The target was a response regulator from Shumkonia mesophila.

Target sequence: MMSQGKTPSTSRNGPVVLVVEDDAAVREATIWVLHVFGYATREAENGPAALEMLAASPEIAVLFSDVMMPKGMSGIELTQQALLRRPDLKVLLTTGYSQADIDLSRLARDDIRLIIKPYSNDDLEAALKAMLGA

Starting nanobody, numbered sequentially along the chain: EVQLVESGGGLVQPGGSLRLSCTTSTSLSNILIVGWYRQAPGKQRELVASIFRNGATLYADSMKGRFTISRDNARNTVFLEMNNLTTEDTAVYYCNAFAAVSRNVYDIYWGQGTQVTVSS

Modelled complex:
């Protein structure tokens, strides 16, 4: 089956966003929206897969990850590992209403952005635009 | 651009108390979480306490019962009241905040830290 990760040619010059999400339907919907905004994408279902993708694809400009990923590496841990390898990487984290699960002690950067679920497509577009075009 | 300024650190004897302040350059209504963290020499930075916009609080297990986080919305200030201090509480204390840059979108900001030294 041909992968759905490829984008149309009319907006292929946009930055590449790596979407890390364990739920396949949510991941696909997110990628669809990002393509509408003109971003190219890569995808991963968990933290280890995301680190492999970052190593293979130096063109990735933004890591967009859920904080809460069950049975393994959290988005916080993923961010730490990713930034050790790619200190220039922009990071957008997303999480629900449970703020008790955010442990920021491992993040020493002031350029990490958080978007709170539920968010609109406009919220996501604004967050990415500010990170990349500001 | 949000600025956070910690104050209230200093030298205190074991068993003593200090009250730290974190003053923000924006209304606390624009801030989702304010947290207090600390870093002792040679150790990782660790969470001490957090207060959420809705007033909920979270404490690290080791701090529970001795430390209290609170806020004064009128003064854009979050406090950490620290009681019954021991030499193990010696550290630089930092506040941080996730502050809104647009609806549902928050950036993280850190203060520069304030030193707490517990020594006889």
């Amino acid at each position: 089956m041909m992968s759905q990760g490829k984008t149309p040619s009319t907006s292929r010059n946009g930055p590449v966003v790596l979407v890390v999400e364990d739920d396949a339907a949510v991941r696909e919907a997110t990628i669809w929206v990002l393509h509408v905004f003109g971003y190219a994408t890569r995808e991963a279902e968990n933290g280890p897969a995301a680190l492999e993708m970052l190593a293979a694809s130096p063109e990735i400009a933004v890591l967009f990850s859920d904080v809460m990923m069950p049975k393994g590496m959290s988005g916080i841990e993923l961010t730490q590992q990713a930034l050790l390898r790619r200190p220039d990487l922009k990071v957008l984290l997303t999480t629900g209403y449970s703020q008790a699960d955010i442990d920021l002690s491992r993040l020493a950067r002031d350029d990490i952005r958080l978007i709170i679920k539920p968010y609109s497509n406009d919220d996501l577009e604004a967050a990415l635009k500010a990170m990349l075009g500001a | 651009e949000v600025q956070l300024v910690e104050s209230g650190g200093g030298l205190v004897q074991p068993g003593g108390s200090l009250r730290l302040s974190c003053t923000t350059s924006t209304s606390l209504s624009n801030i989702l979480i304010v947290g207090w963290y600390r870093q002792a020499p040679g150790k990782q930075r660790e969470l001490v306490a957090s207060i959420f916009r809705n007033g909920a609080t979270l404490y690290a297990d080791s701090m529970k019962g001795r430390f209290t986080i609170s806020r004064d919305n009128a003064r854009n200030t979050v406090f950490l009241e620290m009681n019954n201090l021991t030499t193990e509480d010696t550290a630089v204390y930092y506040c941080n905040a996730f502050a809104a840059v647009s609806r549902n979108v928050y950036d993280i900001y850190w203060g520069q830290g304030t030193q707490v030294t517990v020594s006889s």

All structures and outcomes were computed, and none was confirmed by experiment.

## Candidate 1

Predicted affinity after swapping the binder's Phe52 to Ser and Val101 to Pro stood far below that of the starting design. Phe52, in CDR2, had rested against target Gln99, while Val101, in CDR3, had only grazed target Arg113. The variant could not be placed reliably, so its contacts offered no explanation, and both swaps were discarded.

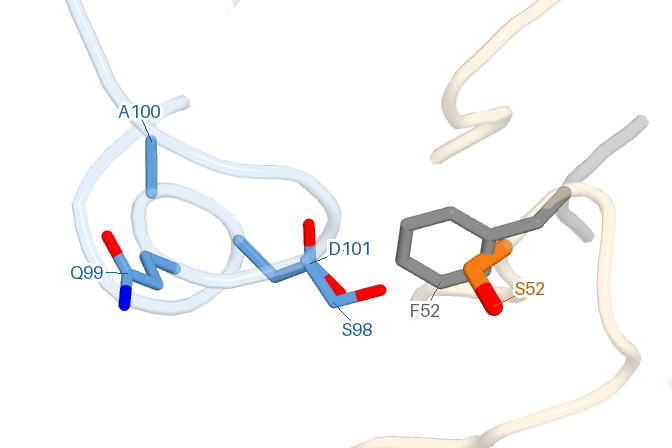
Phe52 to Ser near target Gln99 and Asp101, with the old side chain in gray, the new one in orange and target residues in blue. Dashes in these pictures mark polar contacts in a single prediction; the discussion ignores those that don't recur across predictions.

## Candidate 2

The binder with Phe98 to Trp and Asn104 to Val, both in CDR3, was expected to bind more avidly than the starting design. In a shifted pose, Trp98 kept target Leu114 and exchanged target Leu104 for Ile112. Val104 gave up hydrogen bonds to target Pro118 and Asp123 but lay against target Ile115, Ile116 and Asp123, preserving the backbone bond to Ile116. Added nonpolar contact with this hydrophobic strand may have helped. Both swaps were carried forward.

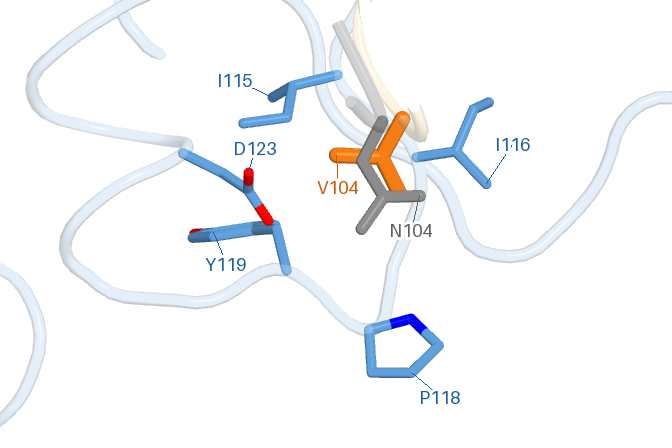
Asn104 to Val beside target Ile115, Ile116, Pro118 and Asp123.

## Candidate 3

With the binder's Val104 changed to Tyr and Tyr106 to Ile, predicted binding fell sharply from that of the best design so far. These CDR3 residues had formed backbone hydrogen bonds with target Ile116 and Leu114, respectively. No dependable pose emerged, so disruption of that strand pairing remained a conjecture.

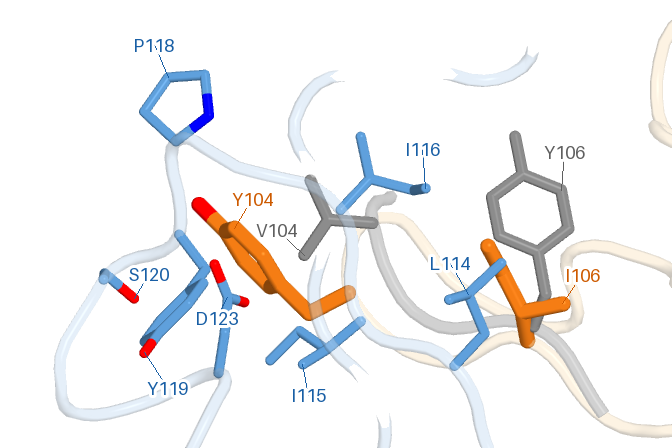
Val104 to Tyr and Tyr106 to Ile, laid onto the earlier pose near target Leu114, Ile116 and Asp123.

## Candidate 4

With Ile33 to Leu in CDR1 and Phe52 to Leu in CDR2, the modelled binder held the target more firmly. Leu33 retained contact with target Leu104 and added Ser105. Leu52 settled against target Asp101, whereas the phenylalanine had only skimmed that loop. The leucines perhaps fitted its contours better, and both were kept.

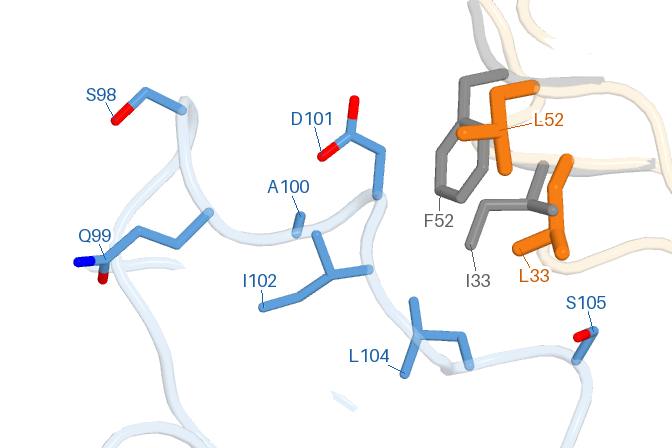
Ile33 to Leu and Phe52 to Leu near target Asp101, Leu104 and Ser105.

## Candidate 5

Relative to the best design so far, Arg103 to Ile and Val105 to Pro in CDR3 greatly weakened the predicted association. Arg103 had formed a salt bridge with target Asp123, and Val105 had lain against target Arg113 and Ile115. The new placement was uncertain, but isoleucine cannot supply the charge, and proline may have distorted the paired strand.

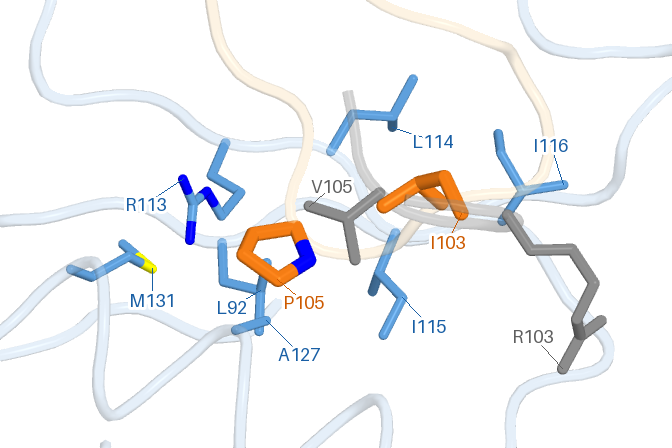
Val105 to Pro and Arg103 to Ile, superimposed on the earlier pose near target Arg113, Ile115 and Ala127.

## Candidate 6

With Asp107 to Asn and Ile108 to Ser in CDR3, computed affinity came out far behind that of the best design so far. Asn107 made a hydrogen bond to target Arg113 in place of a salt bridge. Ile108 had nestled against target Ala108 and Asp110, whereas the small serine scarcely reached their loop. Either the lost charge or the lost bulk could have been responsible.

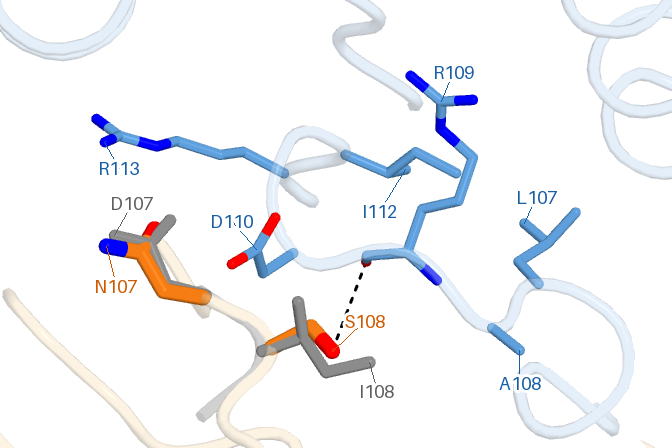
Ile108 to Ser and Asp107 to Asn beside target Ala108, Asp110 and Arg113.

## Candidate 7

After the binder swaps Leu33 to Ile, Tyr106 to Ile, Asp107 to Asn and Ile108 to Phe, predicted affinity stood far below that of the best design so far. Ile33 and Ile106 kept their predecessors' partners, and Phe108 added target Arg109. However, the salt bridge to target Arg113 disappeared again, as did the hydrogen bond from binder Trp110 to target Asp110. The extra packing apparently could not compensate, although no single swap could be blamed.

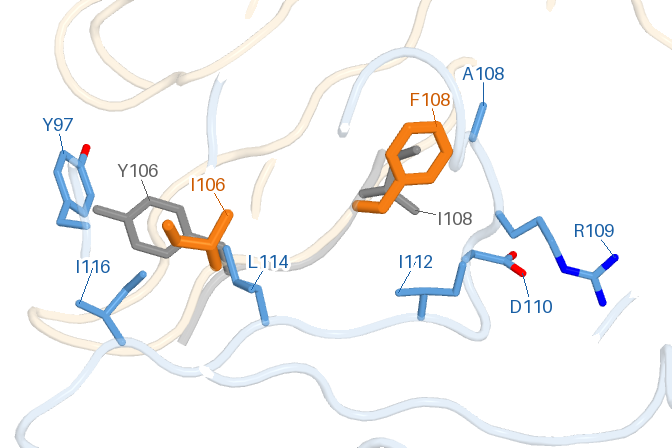
Ile108 to Phe and Tyr106 to Ile near target Arg109, Asp110, Leu114 and Ile116.

## Candidate 8

The binder with Leu52 to Ile and Tyr106 to Phe was expected to bind about as avidly as the best design so far. Ile52 touched target Ile102 as well as Asp101. Phe106 preserved the backbone bond to target Leu114 and the packing against Leu114 and Ile116, suggesting that the tyrosine hydroxyl was dispensable. Neither swap was retained.

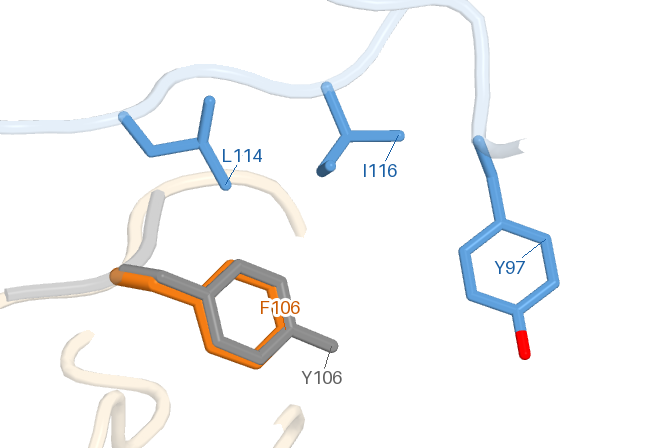
Tyr106 to Phe with target Tyr97, Leu114 and Ile116.

## Candidate 9

When Asn54 in CDR2 was swapped to Ser, predicted binding went up. The asparagine had brushed target Asp101, while the serine had no consistent partner, so direct contacts did not explain the gain. The smaller residue may have let CDR2 settle: binder Ser50 gained a hydrogen bond to target Ser105, and binder Leu52 and Leu58 met target Ile102, although some contacts with target Arg113 and Asp110 were lost. Ser54 was carried forward.

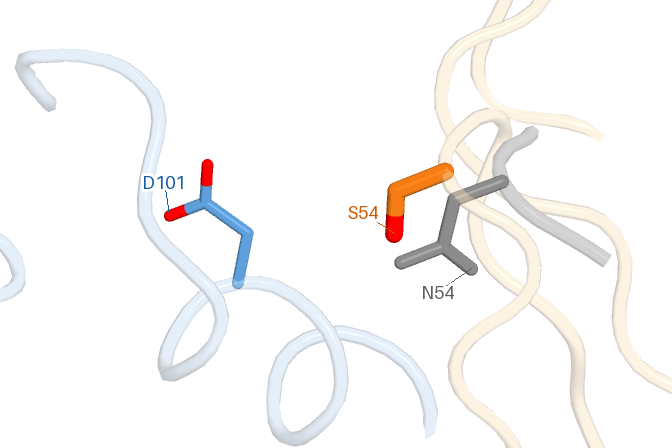
Asn54 to Ser near target Asp101.

## Candidate 10

With Leu52 to Met and Leu58 to Pro in CDR2, the modelled binder held the target about as firmly as before. Met52 traded target Gln99 for Asp103, while Pro58 lost target Ile102 and only grazed Asp103. Binder Ser54 gained a hydrogen bond to target Asp101 as Ser50 lost its bond to target Ser105. These changes seemingly offset one another, and the swaps were set aside.

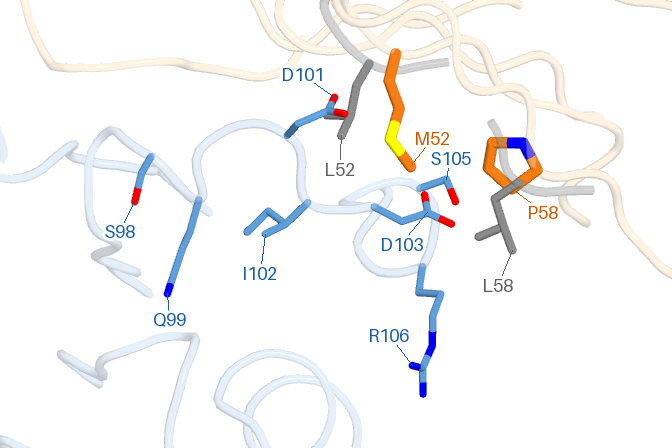
Leu52 to Met and Leu58 to Pro along target Gln99, Asp101, Ile102 and Asp103.

## Candidate 11

Relative to the best design so far, Ala56 to Ile in CDR2 left the predicted association essentially unaltered. Alanine had lightly touched target Gln99 and Ile102, and isoleucine made similarly faint contact with target Asp101. The position seemed too peripheral to reward extra hydrophobic bulk, and alanine stayed.

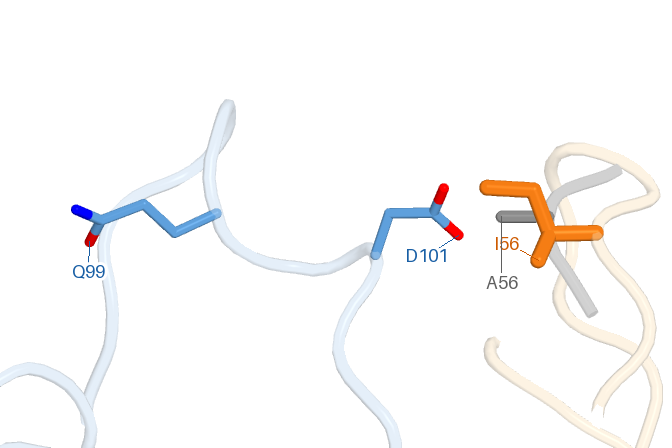
Ala56 to Ile near target Gln99 and Asp101.

## Candidate 12

For the binder carrying Leu28 to Phe, Leu58 to Ile, Ala99 to Val and Ala100 to Leu, computed affinity came out ahead of that of the best design so far. Binder residues 58 and 52 both moved from target Ile102 to Asp103. Position 28 in CDR1 and positions 99 and 100 in CDR3 had no stable target contact before or after, though they might have shaped the loops. The swaps were retained together, their separate contributions unresolved.

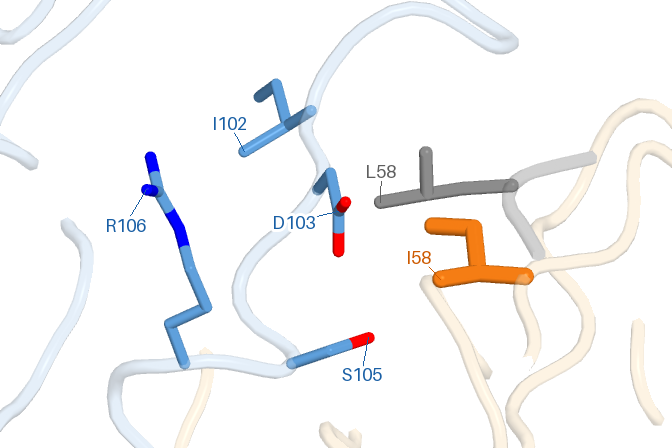
Leu58 to Ile beside target Ile102 and Asp103.

## Candidate 13

Predicted affinity after swapping the binder's Ile58 to Glu and Tyr106 to Arg stood far below that of the best design so far. Ile58 had adjoined target Asp103, and Tyr106 had covered target Leu114 and Ile116. Repulsion between acids and a charge on a hydrophobic patch were both plausible causes, but there was no reliable pose to examine.

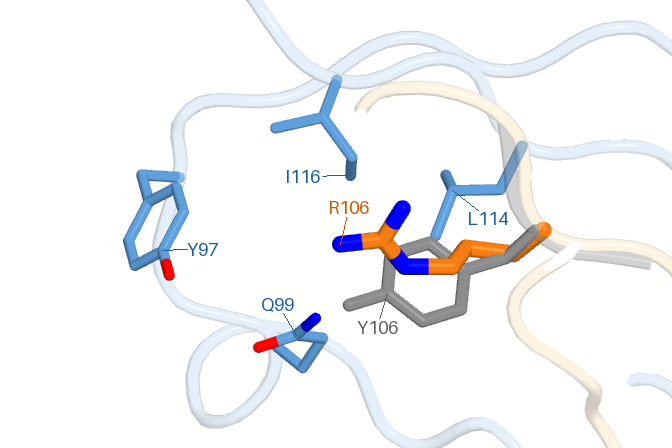
Tyr106 to Arg near target Tyr97, Leu114 and Ile116.

## Candidate 14

The binder with Leu52 to Ile and Ile108 to Glu was expected to bind much less avidly than the best design so far. Leu52 had contacted target Asp103, and Ile108 target Ala108 and Asp110; the new contacts could not be established. Because Ile52 had been tolerated in candidate 8, albeit in another background, a glutamate beside the acidic target Asp110 was the likelier cause.

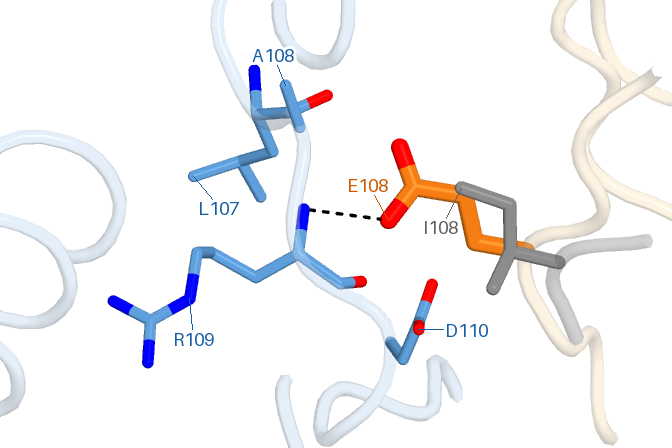
Ile108 to Glu near target Ala108, Arg109 and Asp110.

## Candidate 15

On swapping Ser50 to His in CDR2 and Arg103 to Lys in CDR3, predicted binding dropped steeply. The pose shifted, and His50 bonded to the backbone of target Ala100, whereas serine had bonded to target Ser105. Lys103, though still positive, hardly reached target Asp123 and lost the salt bridge. Histidine's bulk or lysine's shorter reach may have been at fault.

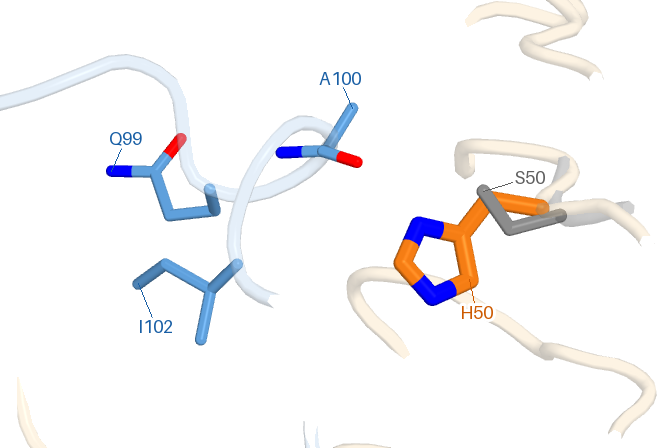
Ser50 to His near target Gln99, Ala100 and Ile102, with the old binder laid onto the new pose.

## Candidate 16

With Leu32 to Phe in CDR1 and Ser54 to Glu in CDR2, the modelled binder held the target far less firmly. Phe32 turned marginal contacts into packing against target Tyr97, Leu104, Leu114 and Ile116, and Glu54, unlike serine, brushed target Tyr97. Meanwhile, binder Leu52 and Ile58 left target Asp103, and binder Ile108 left target Ala108. The local gains may have come at the expense of the wider fit.

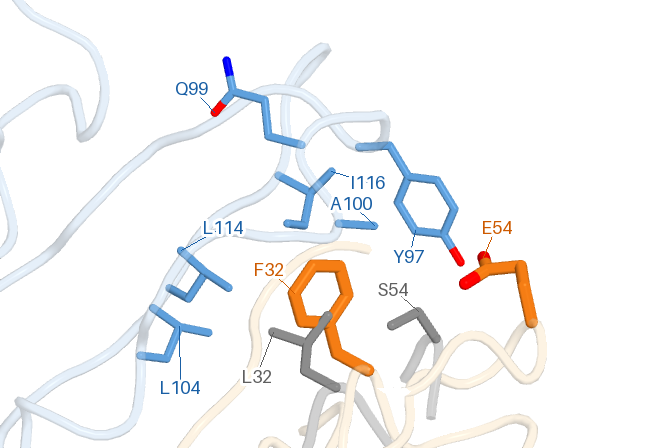
Leu32 to Phe and Ser54 to Glu among target Tyr97, Leu104, Leu114 and Ile116.

## Candidate 17

With the binder's Ser54 swapped to Asp, computed affinity came out far behind that of the best design so far. Neither residue contacted the target steadily, yet binder Leu52 lost target Asp103 and binder Ile108 lost target Ala108. Longer-range repulsion from target Asp101 and Asp103 would fit both this result and that with Glu54, although the contacts did not demonstrate it.

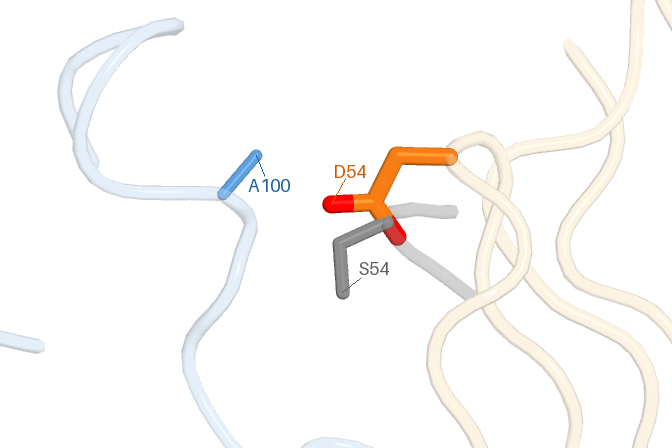
Ser54 to Asp near target Ala100.

## The resulting interface

Candidate 12 was the best design overall, with predicted binding far stronger than at the start. It had acquired Phe28, Leu33, Leu52, Ser54, Ile58, Trp98, Val99, Leu100 and Val104, and its interface was modelled with confidence.

Final sequence: EVQLVESGGGLVQPGGSLRLSCTTSTSFSNILLVGWYRQAPGKQRELVASILRSGATIYADSMKGRFTISRDNARNTVFLEMNNLTTEDTAVYYCNAWVLVSRVVYDIYWGQGTQVTVSS

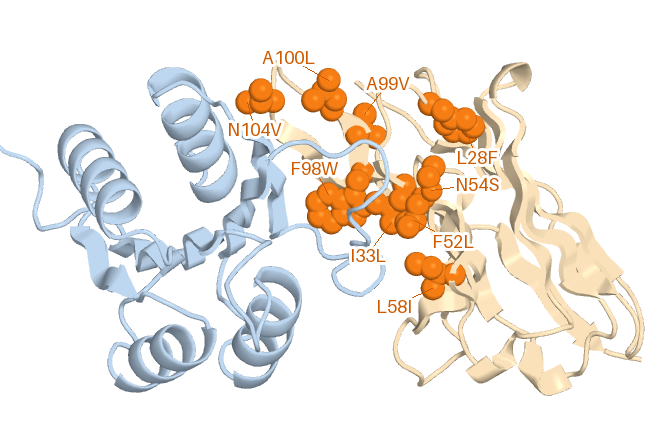
The final complex, with the target in pale blue, the binder in pale orange and side chains that differ from the start as orange spheres.

The predictions favored a CDR3 paired through its backbone with the target strand from Leu114 to Ile116. Compact valines at binder positions 104 and 105 and an aromatic ring at 106 covered this strand, while Trp98 met target Leu104 and Ile112. Salt bridges flanked the pairing, from binder Arg103 to target Asp123 and from binder Asp107 to target Arg113, and binder Ile108 and Trp110 engaged target Ala108 and Asp110.

Along the target loop from Asp103 to Ser105, the predictions favored aliphatic side chains at binder positions 33, 52 and 58 and a hydrogen-bonding serine at 50, supported by framework Tyr37 and Leu47, with a small, neutral residue nearby at 54. The clearest feature to avoid was an acid at 54. Other liabilities appeared only in combined swaps and were less certain: losing either salt bridge, adding charge at binder positions 58, 106 or 108, removing the ring at 106, enlarging residues 32, 50 or 104 to aromatics, and introducing proline into CDR3.